# Side-chain changes in a minibinder against phosphoglycolate phosphatase

The binder covered a surface of phosphoglycolate phosphatase from Campylobacterales made up of a short helix, the loops on either side of it, and a separate loop from later in the chain. This surface mixed hydrophobic side chains with lysines and acidic residues. The 71-residue binder faced it mainly with helices 1 and 3.

Target sequence: MIFFDFDGVLIDSLKLWEQACEFSAKKLGFKGIFPQKPYAKLNPVAHKEIGKLLGFDALEFEKIADKYFLDHIHTLNFFDNIKELLKDLSLDFKLSVLSASNENLVQILLEKENILQYFTNLHCTSLIPKAQTLKNFKQKNSIMIGDCISDIEAALEANVYSIGVLWGWQDKNMLKKANILVKDTVELKNAIRNFYEIHSFN

Starting binder sequence: MPETEKEKKERRKFIKKILKQLSEVLGEDKELNGGDKKKVEKLVKEAEELLEKNELEAASKVIFELLAIPS

Here is the predicted structure of the unmutated complex.
């Protein structure tokens, strides 16, 4: 089973979330210049924590940011070559989404691009820790693919092989505990196939 | 809505937690150049001083400067 994080792995949503948080801050009375790279070193990444750092009520900040994000989801694009990668991998492997994002939102975005069919499961909730979902649904020789430190830590806790992607929200220093780091979808495909070649006998 | 004293105390604890996490992550970053390492040390000290003075808005600005340091 191959588990993919959604934001920063499959879909290029960082700018829209930054815009949503800036909009929320301004709506709540923020007067300064909105911070740059607010997610780059957070653990865990949570939109309400940005609001809390700015001195706003975390739930009110998050609600406004979520509405802005939903109103603008039509502007989102999947990363280059991701759709082709998912098609190719789905021929040989079971694929899952593992995300803190809303499941209906994830499903709508995947359906829009005709790629929902490549996934066996969607595990999209903020109510269950990713490590627990991995423990519950991992199979022998499962992989977790993430762009944030919390994805890598969840994989370590669940004893699941981890691949950190370098095109997402956090950098290689944040992802350094991953079993391997990859810079593009070619390297990602090769890392996945090499993992299963080595472990296919077990 | 104005922040209550309870909310200020909770935000102070939260900023202290984030500062500790950032100090550890940036202190262990072997790819930071010497100028950025000195900047991190200065900013951590500034944030600690601002937290002691209960200047939470200024402390949060320093947190955001730390978050933006390239690595």
């Amino acid at each position: 089973m191959i588990f993919f994080d959604f934001d920063g792995v499959l879909i290029d949503s960082l700018k829209l979330w930054e815009q949503a948080c800036e909009f929320s801050a301004k709506k709540l009375g923020f007067k300064g210049i909105f911070p740059q790279k607010p997610y780059a070193k957070l653990n865990p990444v949570a939109h309400k924590e940005i609001g809390k750092l700015l001195g706003f009520d975390a739930l009110e900040f998050e609600k406004i940011a979520d509405k802005y994000f939903l109103d603008h989801i039509h502007t989102l694009n999947f990363f280059d070559n991701i759709k082709e990668l998912l098609k190719d991998l789905s021929l040989d492997f079971k694929l899952s989404v593992l995300s803190a994002s809303n499941e209906n939102l994830v499903q709508i975005l995947l359906e829009k691009e005709n790629i929902l069919q490549y996934f066996t499961n969607l595990h999209c909730t903020s109510l269950i820790p990713k490590a627990q979902t991995l423990k519950n649904f991992k199979q022998k020789n499962s992989i977790m693919i993430g762009d944030c430190i919390s994805d890598i830590e969840a994989a370590l806790e669940a004893n699941v092989y981890s691949i950190g992607v370098l095109w997402g929200w956090q950098d290689k220093n944040m992802l350094k505990k991953a079993n391997i780091l990859v810079k593009d979808t070619v390297e990602l495909k090769n890392a996945i196939r090499n993992f299963y070649e080595i472990h296919s006998f077990n | 809505m104005p922040e209550t004293e309870k909310e200020k105390k909770e935000r102070r604890k939260f900023i202290k937690k984030i500062l500790k996490q950032l100090s550890e992550v940036l202190g262990e970053d072997k790819e930071l150049n010497g100028g950025d390492k000195k900047k991190v040390e200065k900013l951590v000290k500034e944030a600690e001083e601002l937290l002691e003075k209960n200047e939470l808005e200024a402390a949060s600005k320093v947190i955001f400067e730390l978050l933006a340091i390239p690595s």

All structures and outcomes here came from computation, not from measured binding. Each design was built on, and compared with, the best sequence up to that point, called the parent sequence.

## The target loops around Lys41 and Lys172

The first design made the change Ala68→Glu in helix 3, where alanine only grazed target Gln36 and Lys37. Computed against the parent sequence, the outcome was strongly negative for binding. No reliable bound arrangement emerged. Despite the nearby lysine, a longer, charged side chain may have been hard to accommodate.

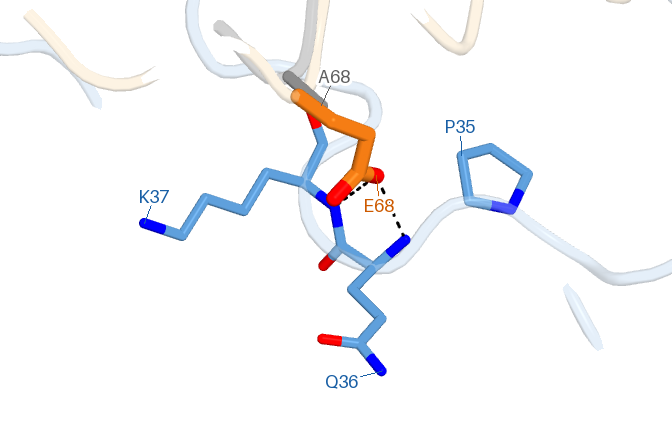
Ala68→Glu near target Pro35, Gln36 and Lys37, with the old side chain in gray, the new one in orange and target residues in blue. Each close-up shows one of several predicted models, with close polar atoms joined by dashes; the text goes by what most predictions agree on, which may be fewer bonds.

The next design combined Leu22→Arg and Leu67→Asp. Both leucines had rested against target Lys41, and Leu67 also against Leu42. The variant was predicted to bind much worse, and its placement on the target was uncertain. Charged groups probably substituted poorly for leucines lying along the lysine's hydrocarbon stem, although the two effects could not be separated.

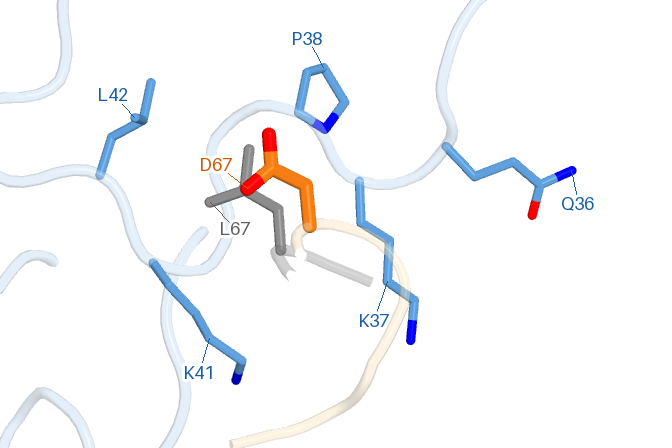
Leu67→Asp, with the variant overlaid on the parent's pose, near target Pro38, Lys41 and Leu42.

Glu28→Asp and Glu31→Arg altered residues that formed salt bridges with target Lys176 and Lys172, respectively. Together they appeared to leave predicted affinity far lower, with no dependable model of the complex. Aspartate has less reach than glutamate, and arginine would face a like charge, so either could have been responsible.

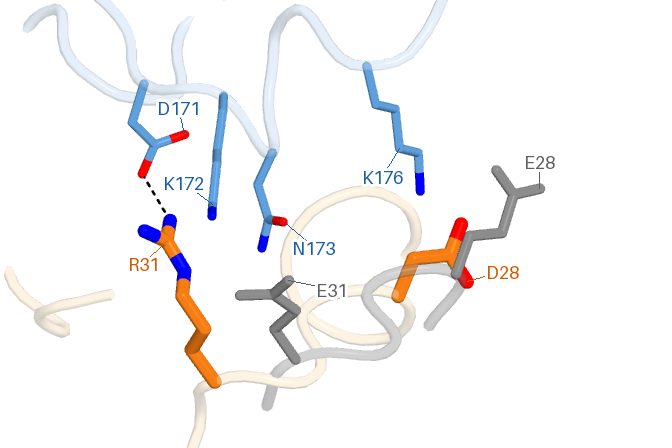
Glu28→Asp and Glu31→Arg beside target Lys172 and Lys176.

## Contacts with target Gly55, Asn173 and Met174

Glu3→Leu was paired with Val25→Ala. Glu3 had lightly brushed target Gly55, while Val25 sat against Met174. The predicted effect was a large reduction in binding. Leu3 found no stable partner, and Ala25 made a backbone hydrogen bond to target Asn173 but no longer reached Met174. Binder Arg11 gained a hydrogen bond to the target's Leu53 backbone, and Glu31 packed against Lys172. Losing the methionine contact was a plausible cause, but was not tested alone.

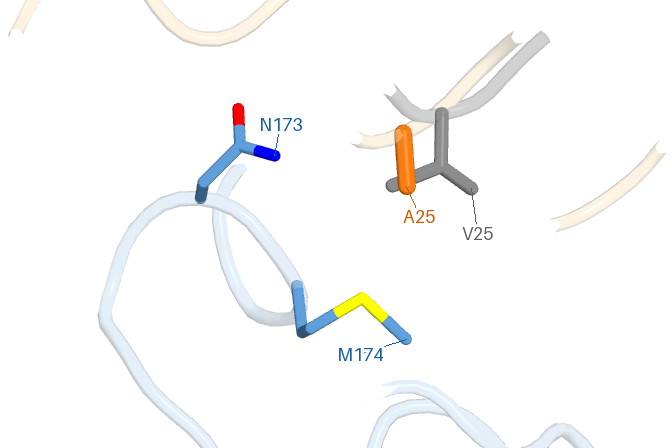
Val25→Ala beside target Asn173 and Met174.

Glu3→Met replaced the same glutamate at the fringe of target Gly55. The computed outcome was positive for binding, and this design became the parent sequence. Met3 still only skimmed Gly55, while binder Arg11 gained a hydrogen bond to the target's Leu53 backbone. That bond had also appeared in the preceding design, so the contacts did not fully explain the gain.

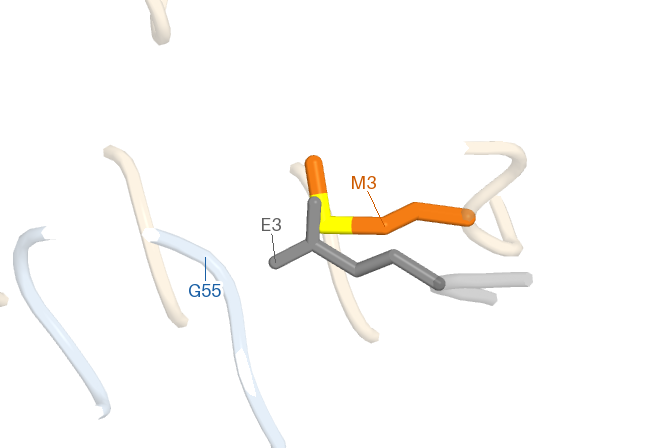
Glu3→Met near target Gly55.

Val25→Ile enlarged the side chain lying against target Met174. In the model, the variant bound about equally well, and valine was retained. Isoleucine kept the methionine contact and showed a backbone hydrogen bond to target Asn173. A branched hydrophobic residue of either size seemed sufficient.

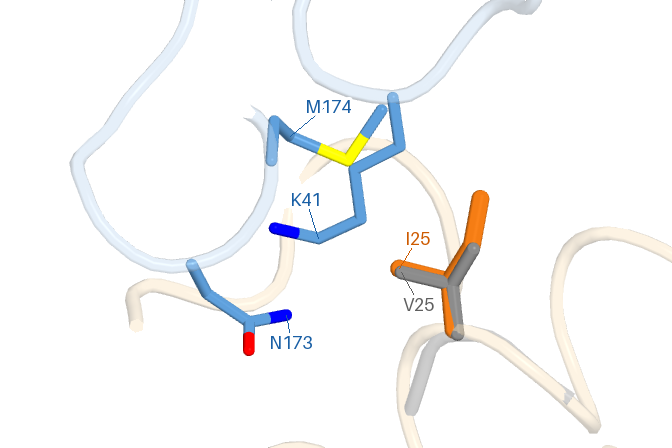
Val25→Ile near target Lys41, Asn173 and Met174.

Asp29→Gln changed a loop residue that leaned on target Asn173. Predicted affinity came out far lower. Glutamine still touched Asn173, but neighboring binder Glu28 lost a backbone hydrogen bond to target Lys176. The short, acidic aspartate may have helped shape this turn or complemented the nearby lysines.

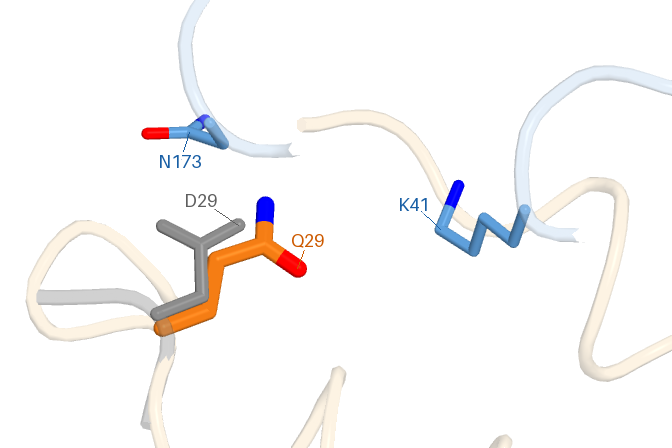
Asp29→Gln near target Lys41 and Asn173.

## Packing along target Lys41

Leu67→Met replaced the helix 3 leucine that contacted target Lys41 and Leu42. It boosted predicted binding and was carried forward. Methionine kept both contacts, extended to target Pro38 and Ala40, and made a backbone hydrogen bond with Lys41. Binder Phe64 also reached Pro38, although Ser71 lost its hydrogen bond to Lys41. A flexible, unbranched side chain probably followed this loop more closely while preserving the hydrophobic character that aspartate had lacked.

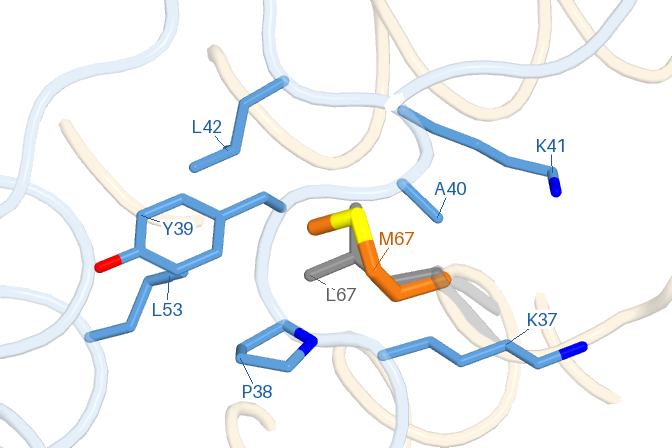
Leu67→Met beside target Pro38, Ala40, Lys41 and Leu42.

Leu22→Phe put an aromatic ring in place of the helix 1 leucine lying against target Lys41. Computed against the parent sequence, it was strongly negative for binding, and no convincing complex was obtained. Together with the earlier arginine design, this suggested limited room for a side chain larger than leucine.

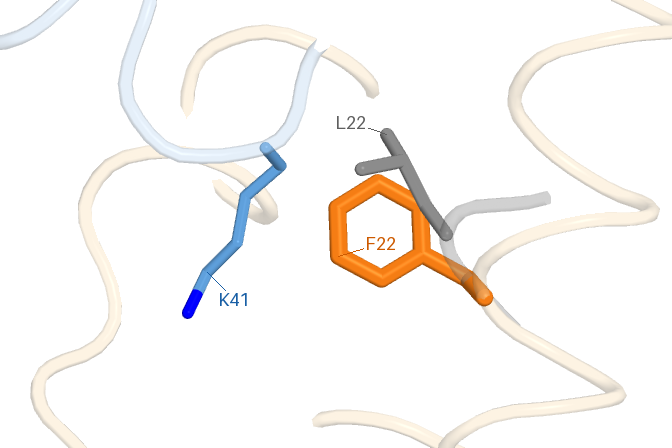
Leu22→Phe next to target Lys41.

## The target helix around Leu53

Ile18→Leu and Ser60→Gly altered two partners of target Leu53: Ile18 packed against it, and Ser60 hydrogen-bonded to its backbone. The variant was predicted to bind worse. Leu18 touched target Leu42 and Leu53, and binder Ile15 also reached Leu53, but Gly60 made little contact. Binder Arg11 moved its hydrogen bond from Leu53 to Lys52, Phe14 left Lys52, and Gln21 lost its bond to the Asn43 backbone. Removing the serine hydroxyl may have loosened this network, though neither change was isolated.

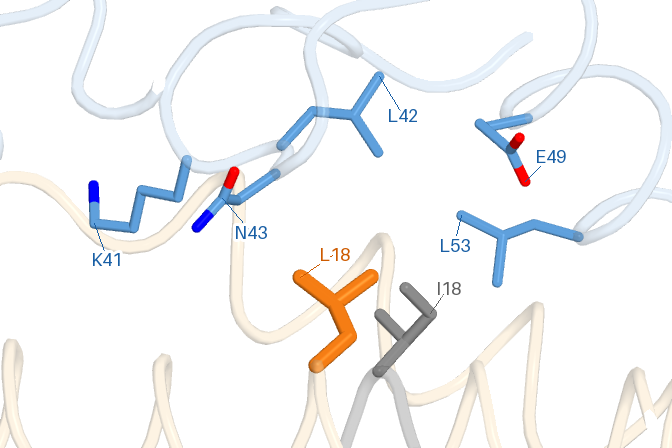
Ile18→Leu near target Leu42, Asn43 and Leu53.

Phe14→Ala and Ile63→Val both reduced side-chain size. Phe14 had covered target Glu49, Lys52 and Leu53, and Ile63 had rested on Leu53. The pair left predicted affinity higher, and both changes entered the parent sequence. Ala14 touched only Lys52, while Val63 stayed on Leu53. Binder Met3, Glu7 and Arg11 now packed against target Gly55, Phe56 and Leu53, respectively. Less bulk may have let helix 1 settle closer, but the benefit could not be assigned to either change.

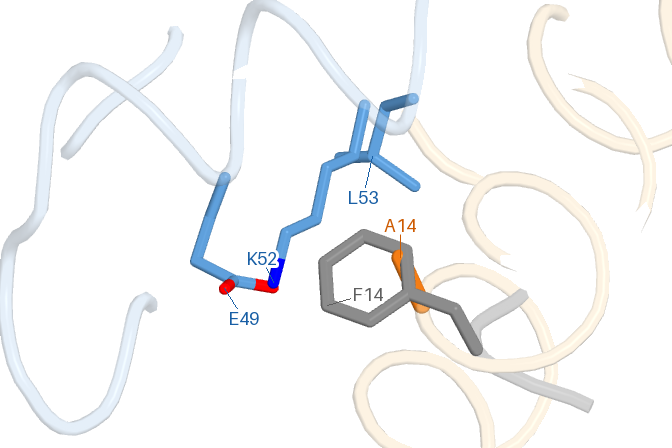
Phe14→Ala facing target Glu49, Lys52 and Leu53.

Glu10→Lys reversed the charge of a residue that formed a salt bridge with target Lys52. It left predicted binding essentially as it was and was not adopted. Lys10 had no persistent target contact, and binder Glu7 came away from target Phe56. The bridge probably contributed little, as is common for pairs exposed to water.

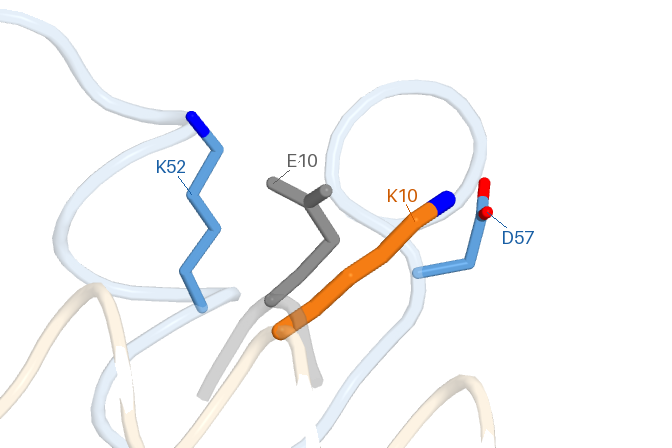
Glu10→Lys near target Lys52 and Asp57.

Phe64→Glu replaced a ring that lay against target Pro35, Pro38, Leu53 and Leu54. The computed outcome was strongly negative for binding. Glutamate retained only Pro35. New contacts elsewhere, including a backbone hydrogen bond from binder Val25 to target Lys176, did not compensate. The likely cost was exchanging hydrophobic packing for a charge in a nonpolar patch.

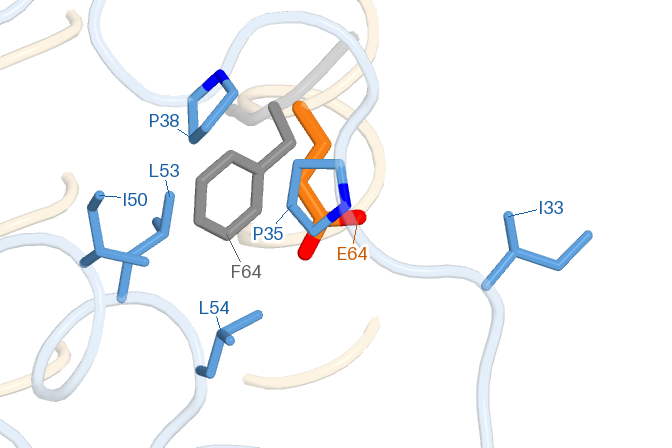
Phe64→Glu among target Pro35, Pro38, Leu53 and Leu54.

Arg11→Val shortened a residue that hydrogen-bonded to the backbone of target Leu53 and Leu54 and lay across those residues and Gly55. The modelled variant bound much worse. Valine made only glancing contacts, and binder Ala14 and Val63 lost their hold on target Lys52 and Leu53. Arginine probably capped the end of the target helix, donating hydrogen bonds to exposed carbonyls in a way valine could not.

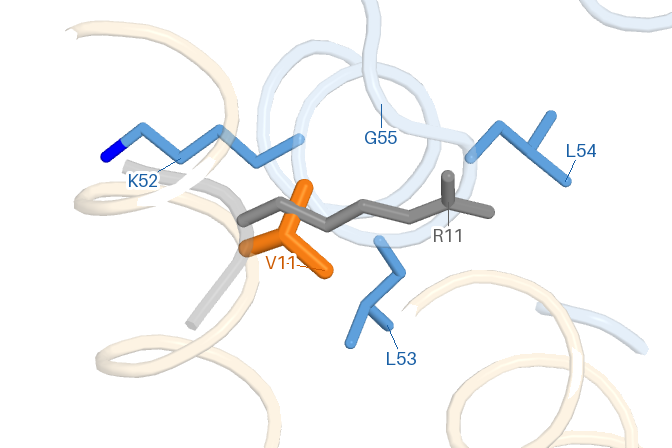
Arg11→Val near target Lys52, Leu53, Leu54 and Gly55.

## Along binder helix 1

Gln21→Arg replaced a glutamine that packed against target Asn43 and hydrogen-bonded to its backbone. Predicted affinity was lower. Arginine still hydrogen-bonded to Asn43, though no longer to its backbone, and added a salt bridge to target Glu153. However, binder Ile18 left target Leu53, and Glu28 lost its bridge to Lys176. Accommodating the longer side chain may have displaced the helix.

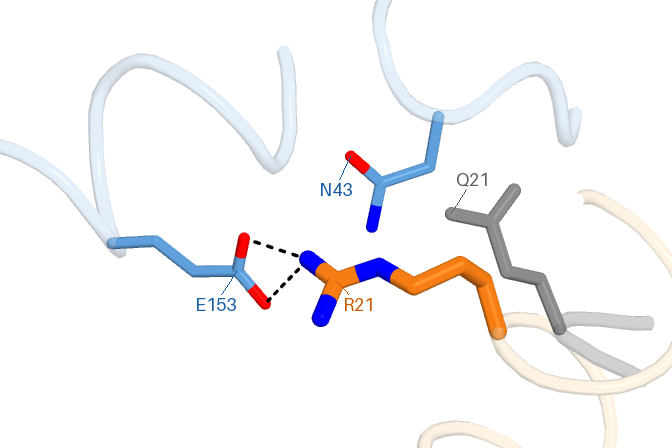
Gln21→Arg near target Asn43 and Glu153.

Leu26→Tyr changed another leucine that rested on target Lys41. Its computed effect was to reduce binding. Tyrosine scarcely reached the lysine, binder Ile69 lost its backbone hydrogen bond there, and Ile18 and Val63 separated from target Leu53. As at position 22, an aromatic ring seemed to fit poorly.

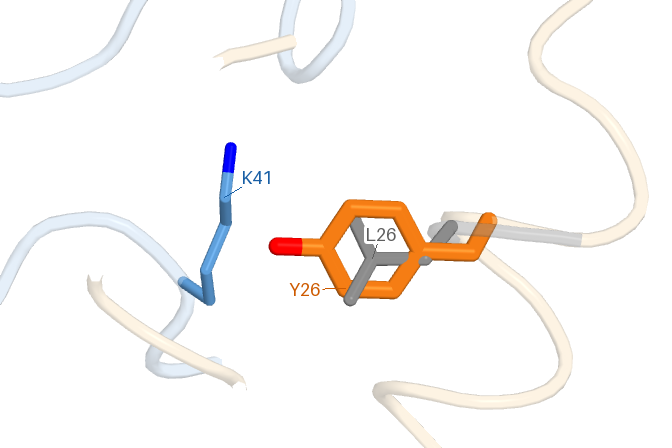
Leu26→Tyr next to target Lys41.

Glu7→Gln was combined with Leu66→Tyr. Glu7 had packed against target Phe56 and Asp57 and hydrogen-bonded to the Asp57 backbone despite their like charges, while Leu66 only grazed Lys41. The computed outcome was negative for binding. Gln7 kept only Phe56. Tyr66 packed against Lys41, but binder Val25, Leu26 and Asp29 lost their packing on target Met174, Lys41 and Asn173. Crowding by tyrosine or loss of the glutamate's hydrogen bond could each have contributed.

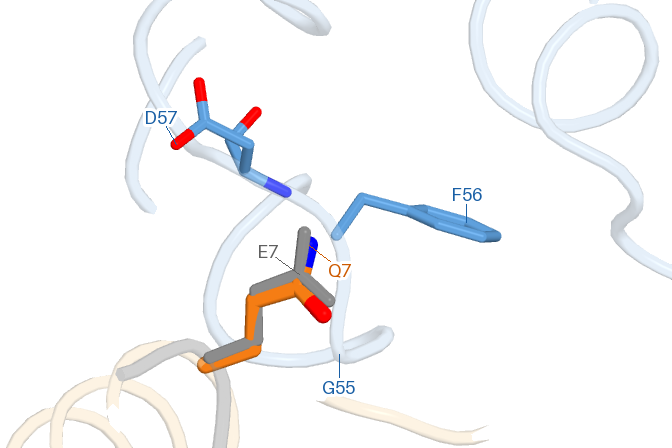
Glu7→Gln near target Gly55, Phe56 and Asp57.

## The resulting interface and the target's preferences

The best design carried Glu3→Met, Phe14→Ala, Ile63→Val and Leu67→Met. It was predicted to bind far better than the starting sequence, with a confidently modelled interface.

Final binder sequence: MPMTEKEKKERRKAIKKILKQLSEVLGEDKELNGGDKKKVEKLVKEAEELLEKNELEAASKVVFELMAIPS

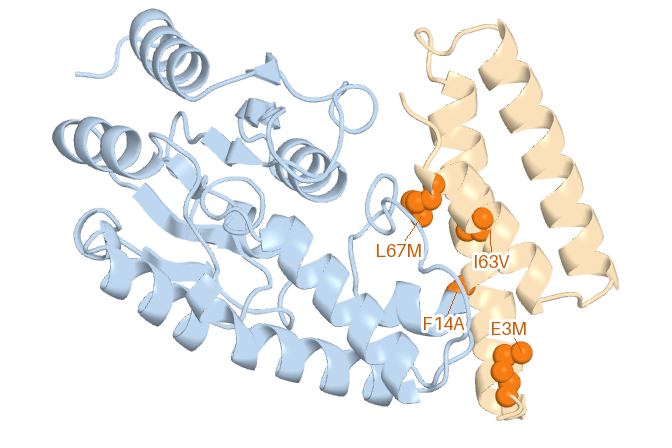
The final complex, with the target in pale blue, the binder in pale orange and side chains that differ from the start as orange spheres.

At the target helix, the predictions favored binder Arg11 for backbone hydrogen bonds and Phe64 for the leucine and proline patch. They also favored the smaller Ala14 and Val63 as a pair, and keeping Ile18 with Ser60. Around target Lys41, they favored nonaromatic hydrophobic residues: leucine at binder positions 22 and 26 and methionine at 67, with a small alanine at 68 and Gln21 reaching the target's Asn43 backbone.

Against the target loop from Lys172 to Lys176, the preferred binder residues were valine or isoleucine at 25 and the acidic Glu28, Asp29 and Glu31. Methionine was favored at position 3, whereas position 10 tolerated either charge. The predictions argued against charges in the hydrophobic contacts, bulky rings beside target Lys41, and giving up backbone hydrogen bonds, even for a new salt bridge.